User: The target is a DUF3783 domain-containing protein from Coriobacteriales, possibly just one domain, and the binder is a nanobody.

Target: MPCAVLWGLPSDGEKGASVRAILHDMGVVTRTVTPEHLGDTAGACARLAGFRPAPMPYTGPSPECEEFVLLCGLSDAQVDEYLEKSREAGCVVPHKALLTKINRTWPLNLLMKAVVEEHERLN

Starting binder: QVQLQESGGGLVQAGGSLRLSCAASGNISNIYSMGWYRQAPGKEREFVASILRRGSTIYADSVKGRFTISRDNAKNTVYLQMNSLKPEDTAVYYCAVGLKGDRRSFGSKDYWGQGTQVTVSS

In silico complex, binder last:
């Protein structure tokens, strides 16, 4: 089942509600990350089979990104649809990633850091 | 579009060391991570270590302190120095690279090597 892991997008906020409305209309389940779970792997945050929460709560620094979206199990067409609809609705989240077989094994906070670093790089 | 060439596997006695290498070629400008995974017979492939473009490293708990991942960006090569090897480290080791992707989204595609056998005898 496709899902989206959300950080910094509270469901009672206008942007968080808009992002969720788009995803839910597309049949994508949303999952909210809380600060104590930022050390869980991205796969655990997405609740993939065989991935378990970290044994200790996260105590590291807050992520540099204020908002984050991790898209899990969406087809290419679904990713394109989400991006288009979020742009049309004015709720674009700049820091975002697709869950892969590689990054699902990384602590979520480190995946967020990698995305911020790559977003800022000028090639 | 990315090609991976692994080397350095083999047979070693417990307590010994091996160094794995994996060179990436092809469309390599979008690589954000290079790393290693392993699969023992009858088990699922498991994460070993990764290194990001800016040098941040991630290790599985079972190898931390014994294995060191490093990266030569000029050669697009990742290395895994494996020290204090145990029979439990016996597996096929796979090089893996993650691309940042073309959809303004991080993580659009992964490439995997063919694997190299590491066997640690007691």
């Amino acid at each position: 089942m496709p899902c989206a892991v959300l950080w910094g997008l509270p469901s009672d906020g206008e942007k968080g509600a808009s992002v969720r409305a788009i995803l839910h209309d597309m049949g994508v389940v949303t999952r909210t990350v809380t600060p104590e779970h930022l050390g869980d792997t991205a796969g655990a945050c997405a609740r993939l089979a065989g991935f378990r929460p970290a044994p200790m709560p996260y105590t590291g620094p807050s992520p540099e990104c204020e908002e984050f979206v991790l898209l899990c199990g969406l087809s290419d067409a679904q990713v394109d649809e989400y991006l288009e609809k979020s742009r049309e609705a004015g709720c674009v989240v700049p820091h975002k990633a697709l869950l892969t077989k590689i990054n699902r094994t990384w602590p979520l906070n480190l995946l967020m850091k990698a995305v911020v670093e790559e977003h800022e790089r000028l090639n | 579009q990315v090609q991976l060439q692994e080397s350095g596997g083999g047979l070693v006695q417990a307590g010994g060391s091996l160094r794995l290498s994996c060179a990436a070629s092809g469309n390599i400008s979008n690589i954000y991570s290079m790393g290693w995974y392993r699969q023992a017979p009858g088990k699922e492939r498991e994460f070993v270590a990764s290194i990001l473009r800016r040098g941040s490293t991630i290790y599985a708990d079972s190898v931390k302190g014994r294995f060191t991942i490093s990266r030569d960006n000029a050669k697009n090569t990742v290395y895994l120095q494996m020290n204090s090897l145990k029979p439990e480290d016996t597996a096929v080791y796979y090089c893996a690279v993650g691309l940042k992707g073309d959809r303004r989204s991080f993580g659009s595609k992964d490439y995997w090597g063919q694997g190299t056998q590491v066997t640690v005898s007691s």

What is the site like?

Reply: It is largely helical, with hydrophobic target residues such as I102 and W106 alongside acidic D76, D80 and E118. All structures and binding effects here come from evaluating computer models, not from measurement.

User: The first trial mutates the binder with S29→K + S105→R + F106→L + G107→N. What happens?

Reply: In CDR3, S105 rests on target L98, while F106 makes backbone hydrogen bonds with target K96 and L98 and packs against a patch including L111 and V115. S29 and G107 only graze the target. The set is predicted to weaken binding. L106 lacks those bonds and R105 finds no steady partner, which may loosen CDR3, though no mutation is isolated.

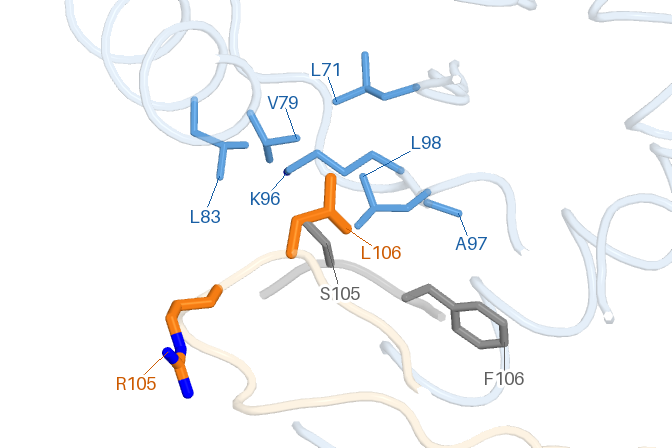
F106→L and S105→R near target K96, A97 and L98, with old side chains gray, new ones orange and target residues blue. In every panel, a dashed line is a polar contact in that particular model; the text follows the consensus of the predictions, so the two can differ.

User: What about Y32→Q + K100→S + F106→D + S108→N?

Reply: Besides F106's contacts, Y32 in CDR1 touches target W106 and E118, K100 lies near target R121, and S108 brushes target L98. The variant is far inferior by the score. Q32, S100 and N108 find contacts, but D106 has no lasting one. A charge replacing a packed ring is a plausible cause.

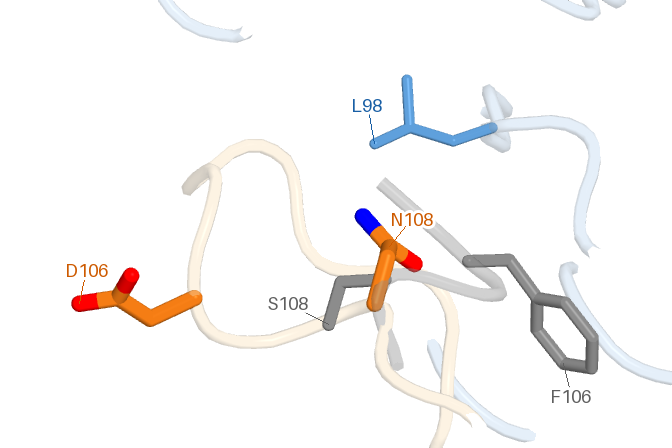
F106→D and S108→N with target L98.

User: And G98→E?

Reply: This CDR3 glycine hardly reaches target I102. The mutation is computed to be favorable and enters the working design. E98 hydrogen-bonds to target T100 and packs against T100 and I102, probably adding an anchor where there was no side chain. The pose shifts, bringing more of CDR2 against target E118.

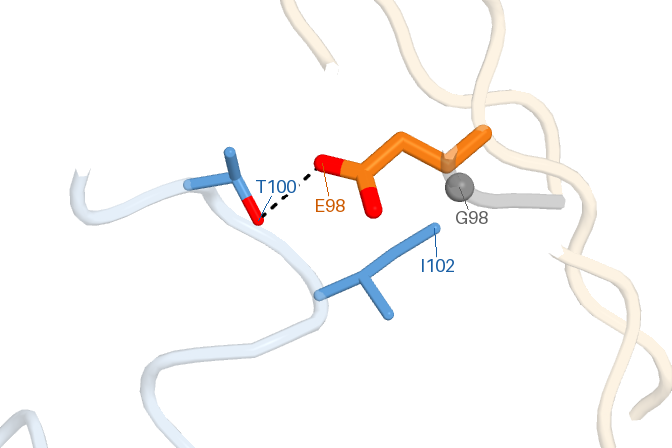
G98→E with target T100 and I102.

User: How does S50→Q + S56→T + I58→R + D110→S fare?

Reply: In CDR2, S50 and I58 lie against target W106, and S56 hydrogen-bonds to target E118 and R121. D110 in CDR3 contacts target K101 and I102. The combination is predicted to weaken binding greatly. No reliable pose emerges, so contacts cannot explain why.

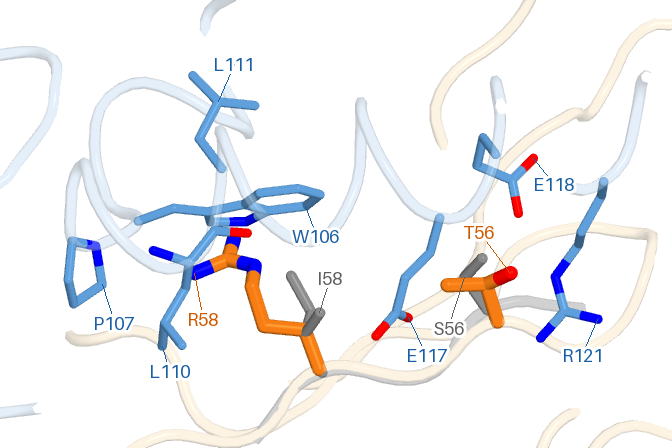
I58→R and S56→T with target W106, L110, E118 and R121.

User: What does F106→L do alone?

Reply: F106 now rests on target A97. Leucine is inferior by the score. It only skims target L98, and framework Y37 loses target I102, suggesting that the larger ring helps seat the binder.

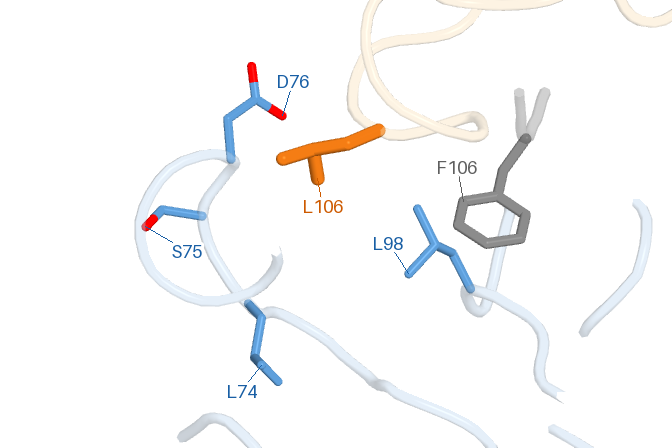
F106→L with target D76 and L98.

User: And R103→I?

Reply: R103 in CDR3 forms a salt bridge with target D80. The mutation is computed to be strongly unfavorable. The variant cannot be placed with confidence, but isoleucine cannot make that charge pair, which may be holding the loop at this stage.

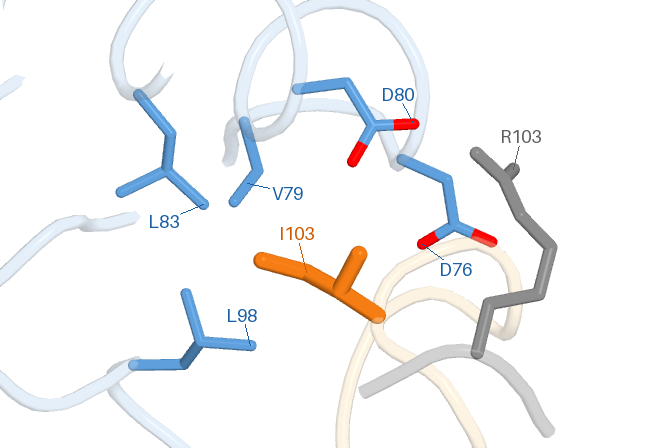
R103→I with target D76, V79 and D80.

User: What comes of S56→G + F106→Y?

Reply: S56 still bonds to target E118 and R121, and F106 touches target A97. The pair is predicted to strengthen binding and joins the working design. In a shifted pose, Y106 lies against target D76, V79, D80, L83 and L98 and hydrogen-bonds to D80, while binder R103 loses its salt bridge. G56 makes little contact. Tyrosine plausibly suits this partly greasy, partly acidic patch, though this trial cannot separate the mutations.

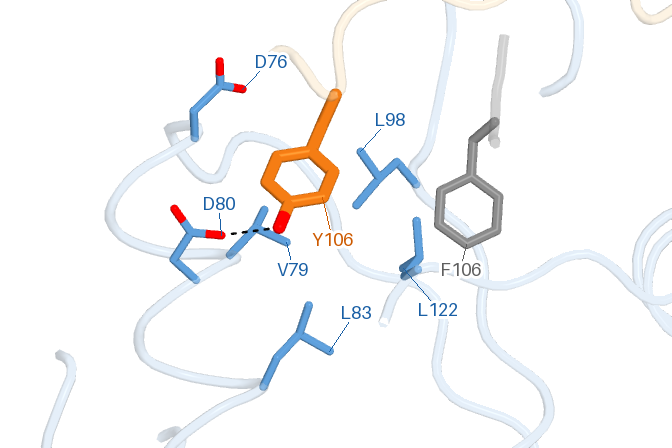
F106→Y with target D76, V79, D80, L83 and L98.

User: How about Y32→Q + R54→F + G56→S + G107→R?

Reply: Y32 now hydrogen-bonds to target E120, and R54 in CDR2 contacts target E118. Both glycines only brush the target. The variant is superior by the score and becomes the working design. F54 packs against target E118, R121 and L122, Q32 bonds to target E118, and the restored S56 to target E117. R107 stays peripheral, while binder R53 gains a salt bridge with target E118. Broader packing and polar pairing may share the credit.

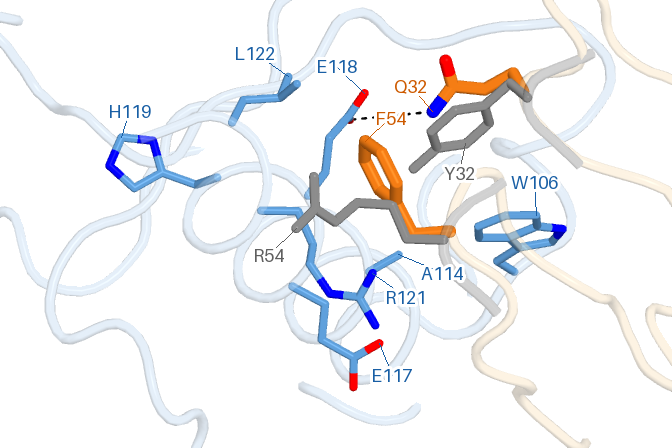
R54→F and Y32→Q with target E117, E118, R121 and L122.

User: What follows from E98→S?

Reply: E98 contacts target T100 and I102. Serine is computed to be unfavorable. It appears too short to bond with T100, and binder S105 and Y106 also lose their hydrogen bonds to target D76. As with glycine, reach seems to be missing.

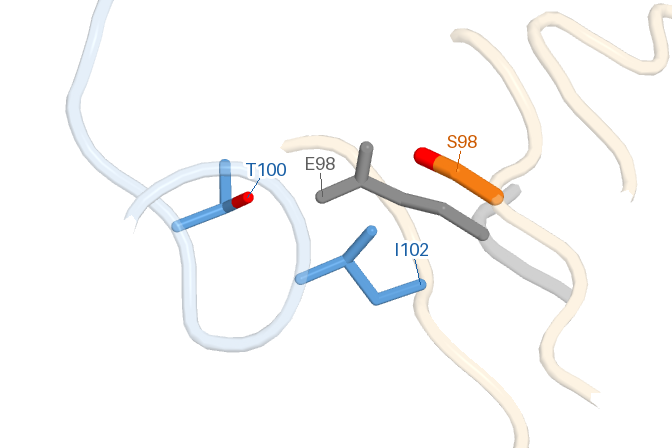
E98→S with target T100 and I102.

User: And F54→D?

Reply: F54 covers target E118, R121 and L122. Aspartate is predicted to weaken binding sharply. The pose shifts, D54 sits near target E117, and binder R53 loses its salt bridge. Lost packing, perhaps with repulsion between the acids, is the likely cost.

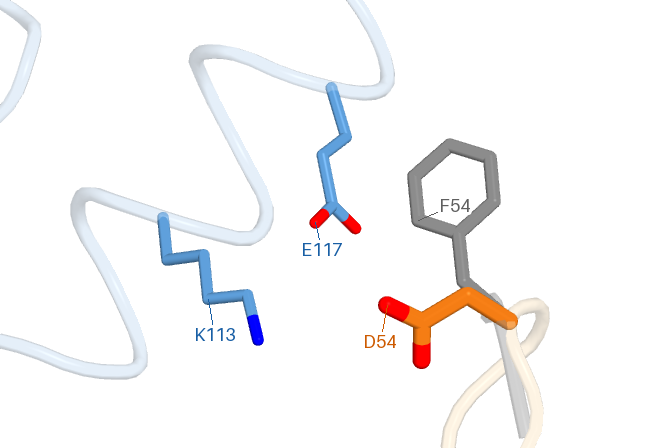
F54→D with target K113 and E117.

User: What about S33→G + L52→S + R53→Y + Y59→V?

Reply: S33 and L52 touch target W106, R53 pairs with target E118, and Y59 grazes target L110. The variant is far inferior by the score and has no dependable pose. Reduced packing and a missing charge could both matter, but that is conjecture.

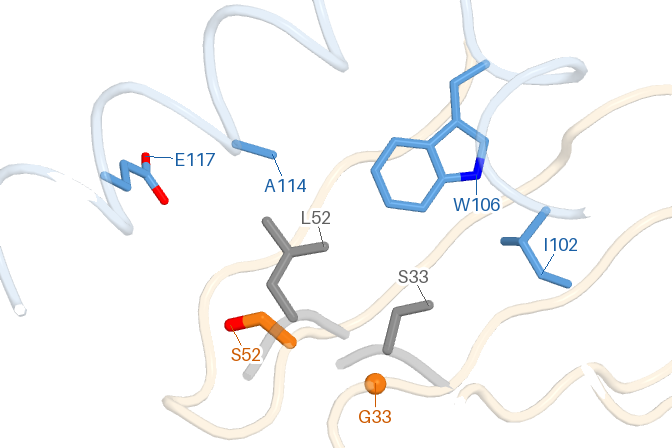
L52→S and S33→G with target W106 and A114.

User: How does F54→D + E98→L + S105→D + Y106→D do?

Reply: F54 lies by target L122, E98 bonds to target T100, and S105 and Y106 bond to target D76. The set is computed to be highly unfavorable. In a shifted pose, D54 pairs with target K113 and L98 packs around target I102, but D105 and D106 have no stable contacts. Target D76 and D80 probably repel them. Leucine's own effect remains unknown.

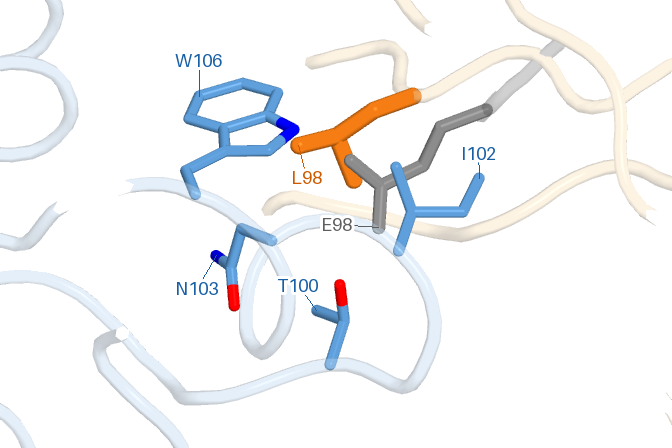
E98→L with target T100, I102, N103 and W106.

User: And S50→D + Y106→G?

Reply: S50 now scarcely meets target W106, while Y106 occupies the patch around target V79. The pair is predicted to weaken binding greatly, with no trustworthy pose. Losing the ring is a reasonable suspect, although the added acid may contribute.

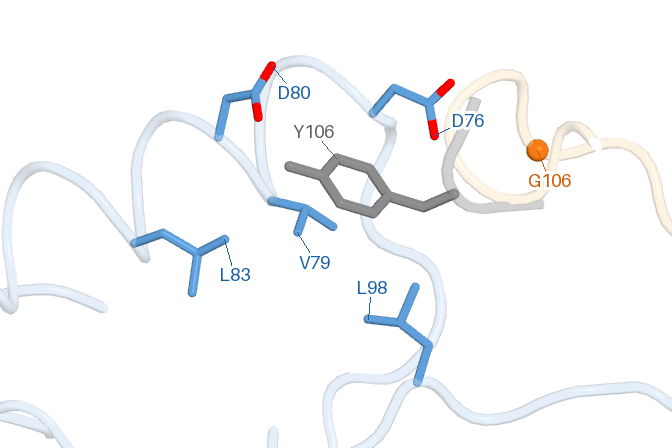
Y106→G with target D76, V79, D80 and L98.

User: What does Y106→F do?

Reply: Y106 hydrogen-bonds to target D80 and, through its backbone, D76. Phenylalanine is inferior by the score. It packs toward target K96 and A97 without either bond, and binder R53 loses its salt bridge. Since only the hydroxyl differs, that group likely positions the ring.

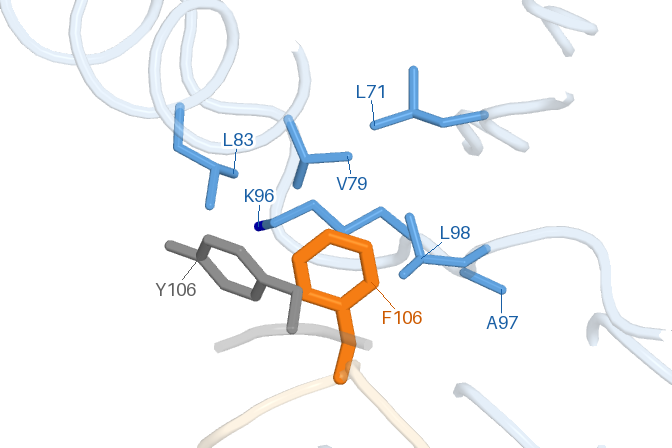
Y106→F with target V79, L83, K96, A97 and L98.

User: And L52→V + I58→T + S108→Q + D110→Y?

Reply: L52 and I58 press on target W106, D110 meets target K101 and I102, and S108 skims target T100. The combination is computed to be very unfavorable. Without a credible pose the cause is unclear, though smaller CDR2 side chains may cover the tryptophan poorly.

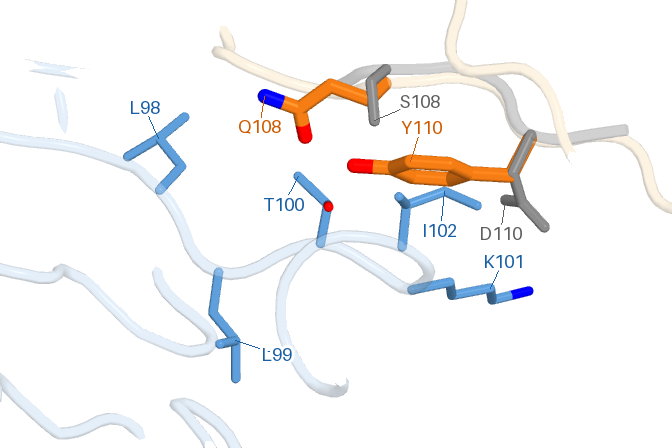
D110→Y and S108→Q with target T100, K101 and I102.

User: Which design is best overall?

Reply: The working design carrying Y32→Q + R54→F + G98→E + F106→Y + G107→R is far superior to the start by the score, and its interface is confidently predicted.

Its sequence: QVQLQESGGGLVQAGGSLRLSCAASGNISNIQSMGWYRQAPGKEREFVASILRFGSTIYADSVKGRFTISRDNAKNTVYLQMNSLKPEDTAVYYCAVELKGDRRSYRSKDYWGQGTQVTVSS

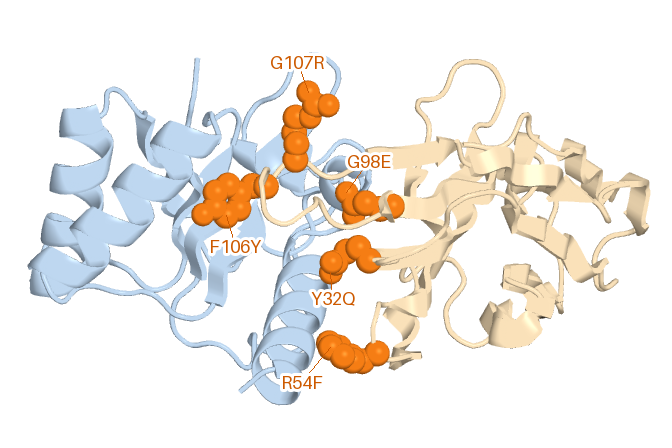
The final complex, with the target pale blue, the binder pale orange and side chains that differ from the start as orange spheres.

User: What does this target want from a binder?

Reply: The predictions favor three binder residues, each supported by a single mutation. Tyrosine at 106 packs against target V79 and L98 while bonding to D80. Glutamate at 98 reaches target T100 and I102. Phenylalanine at 54 offers a broad face to target E118, R121 and L122.

With less direct evidence, they favor keeping hydrophobic L52 and I58 against target W106, the framework aromatics Y37, F47 and W112 around target I102, T105 and W106, and polar or basic Q32, R53, S56 and K100 facing target E117 and E118.

They disfavor aspartate at binder position 54, glycine or serine at 98, losing the ring or hydroxyl at 106, and changing several residues around target W106 at once. They also suggest keeping a partner for target D80, whether arginine at 103 or tyrosine at 106.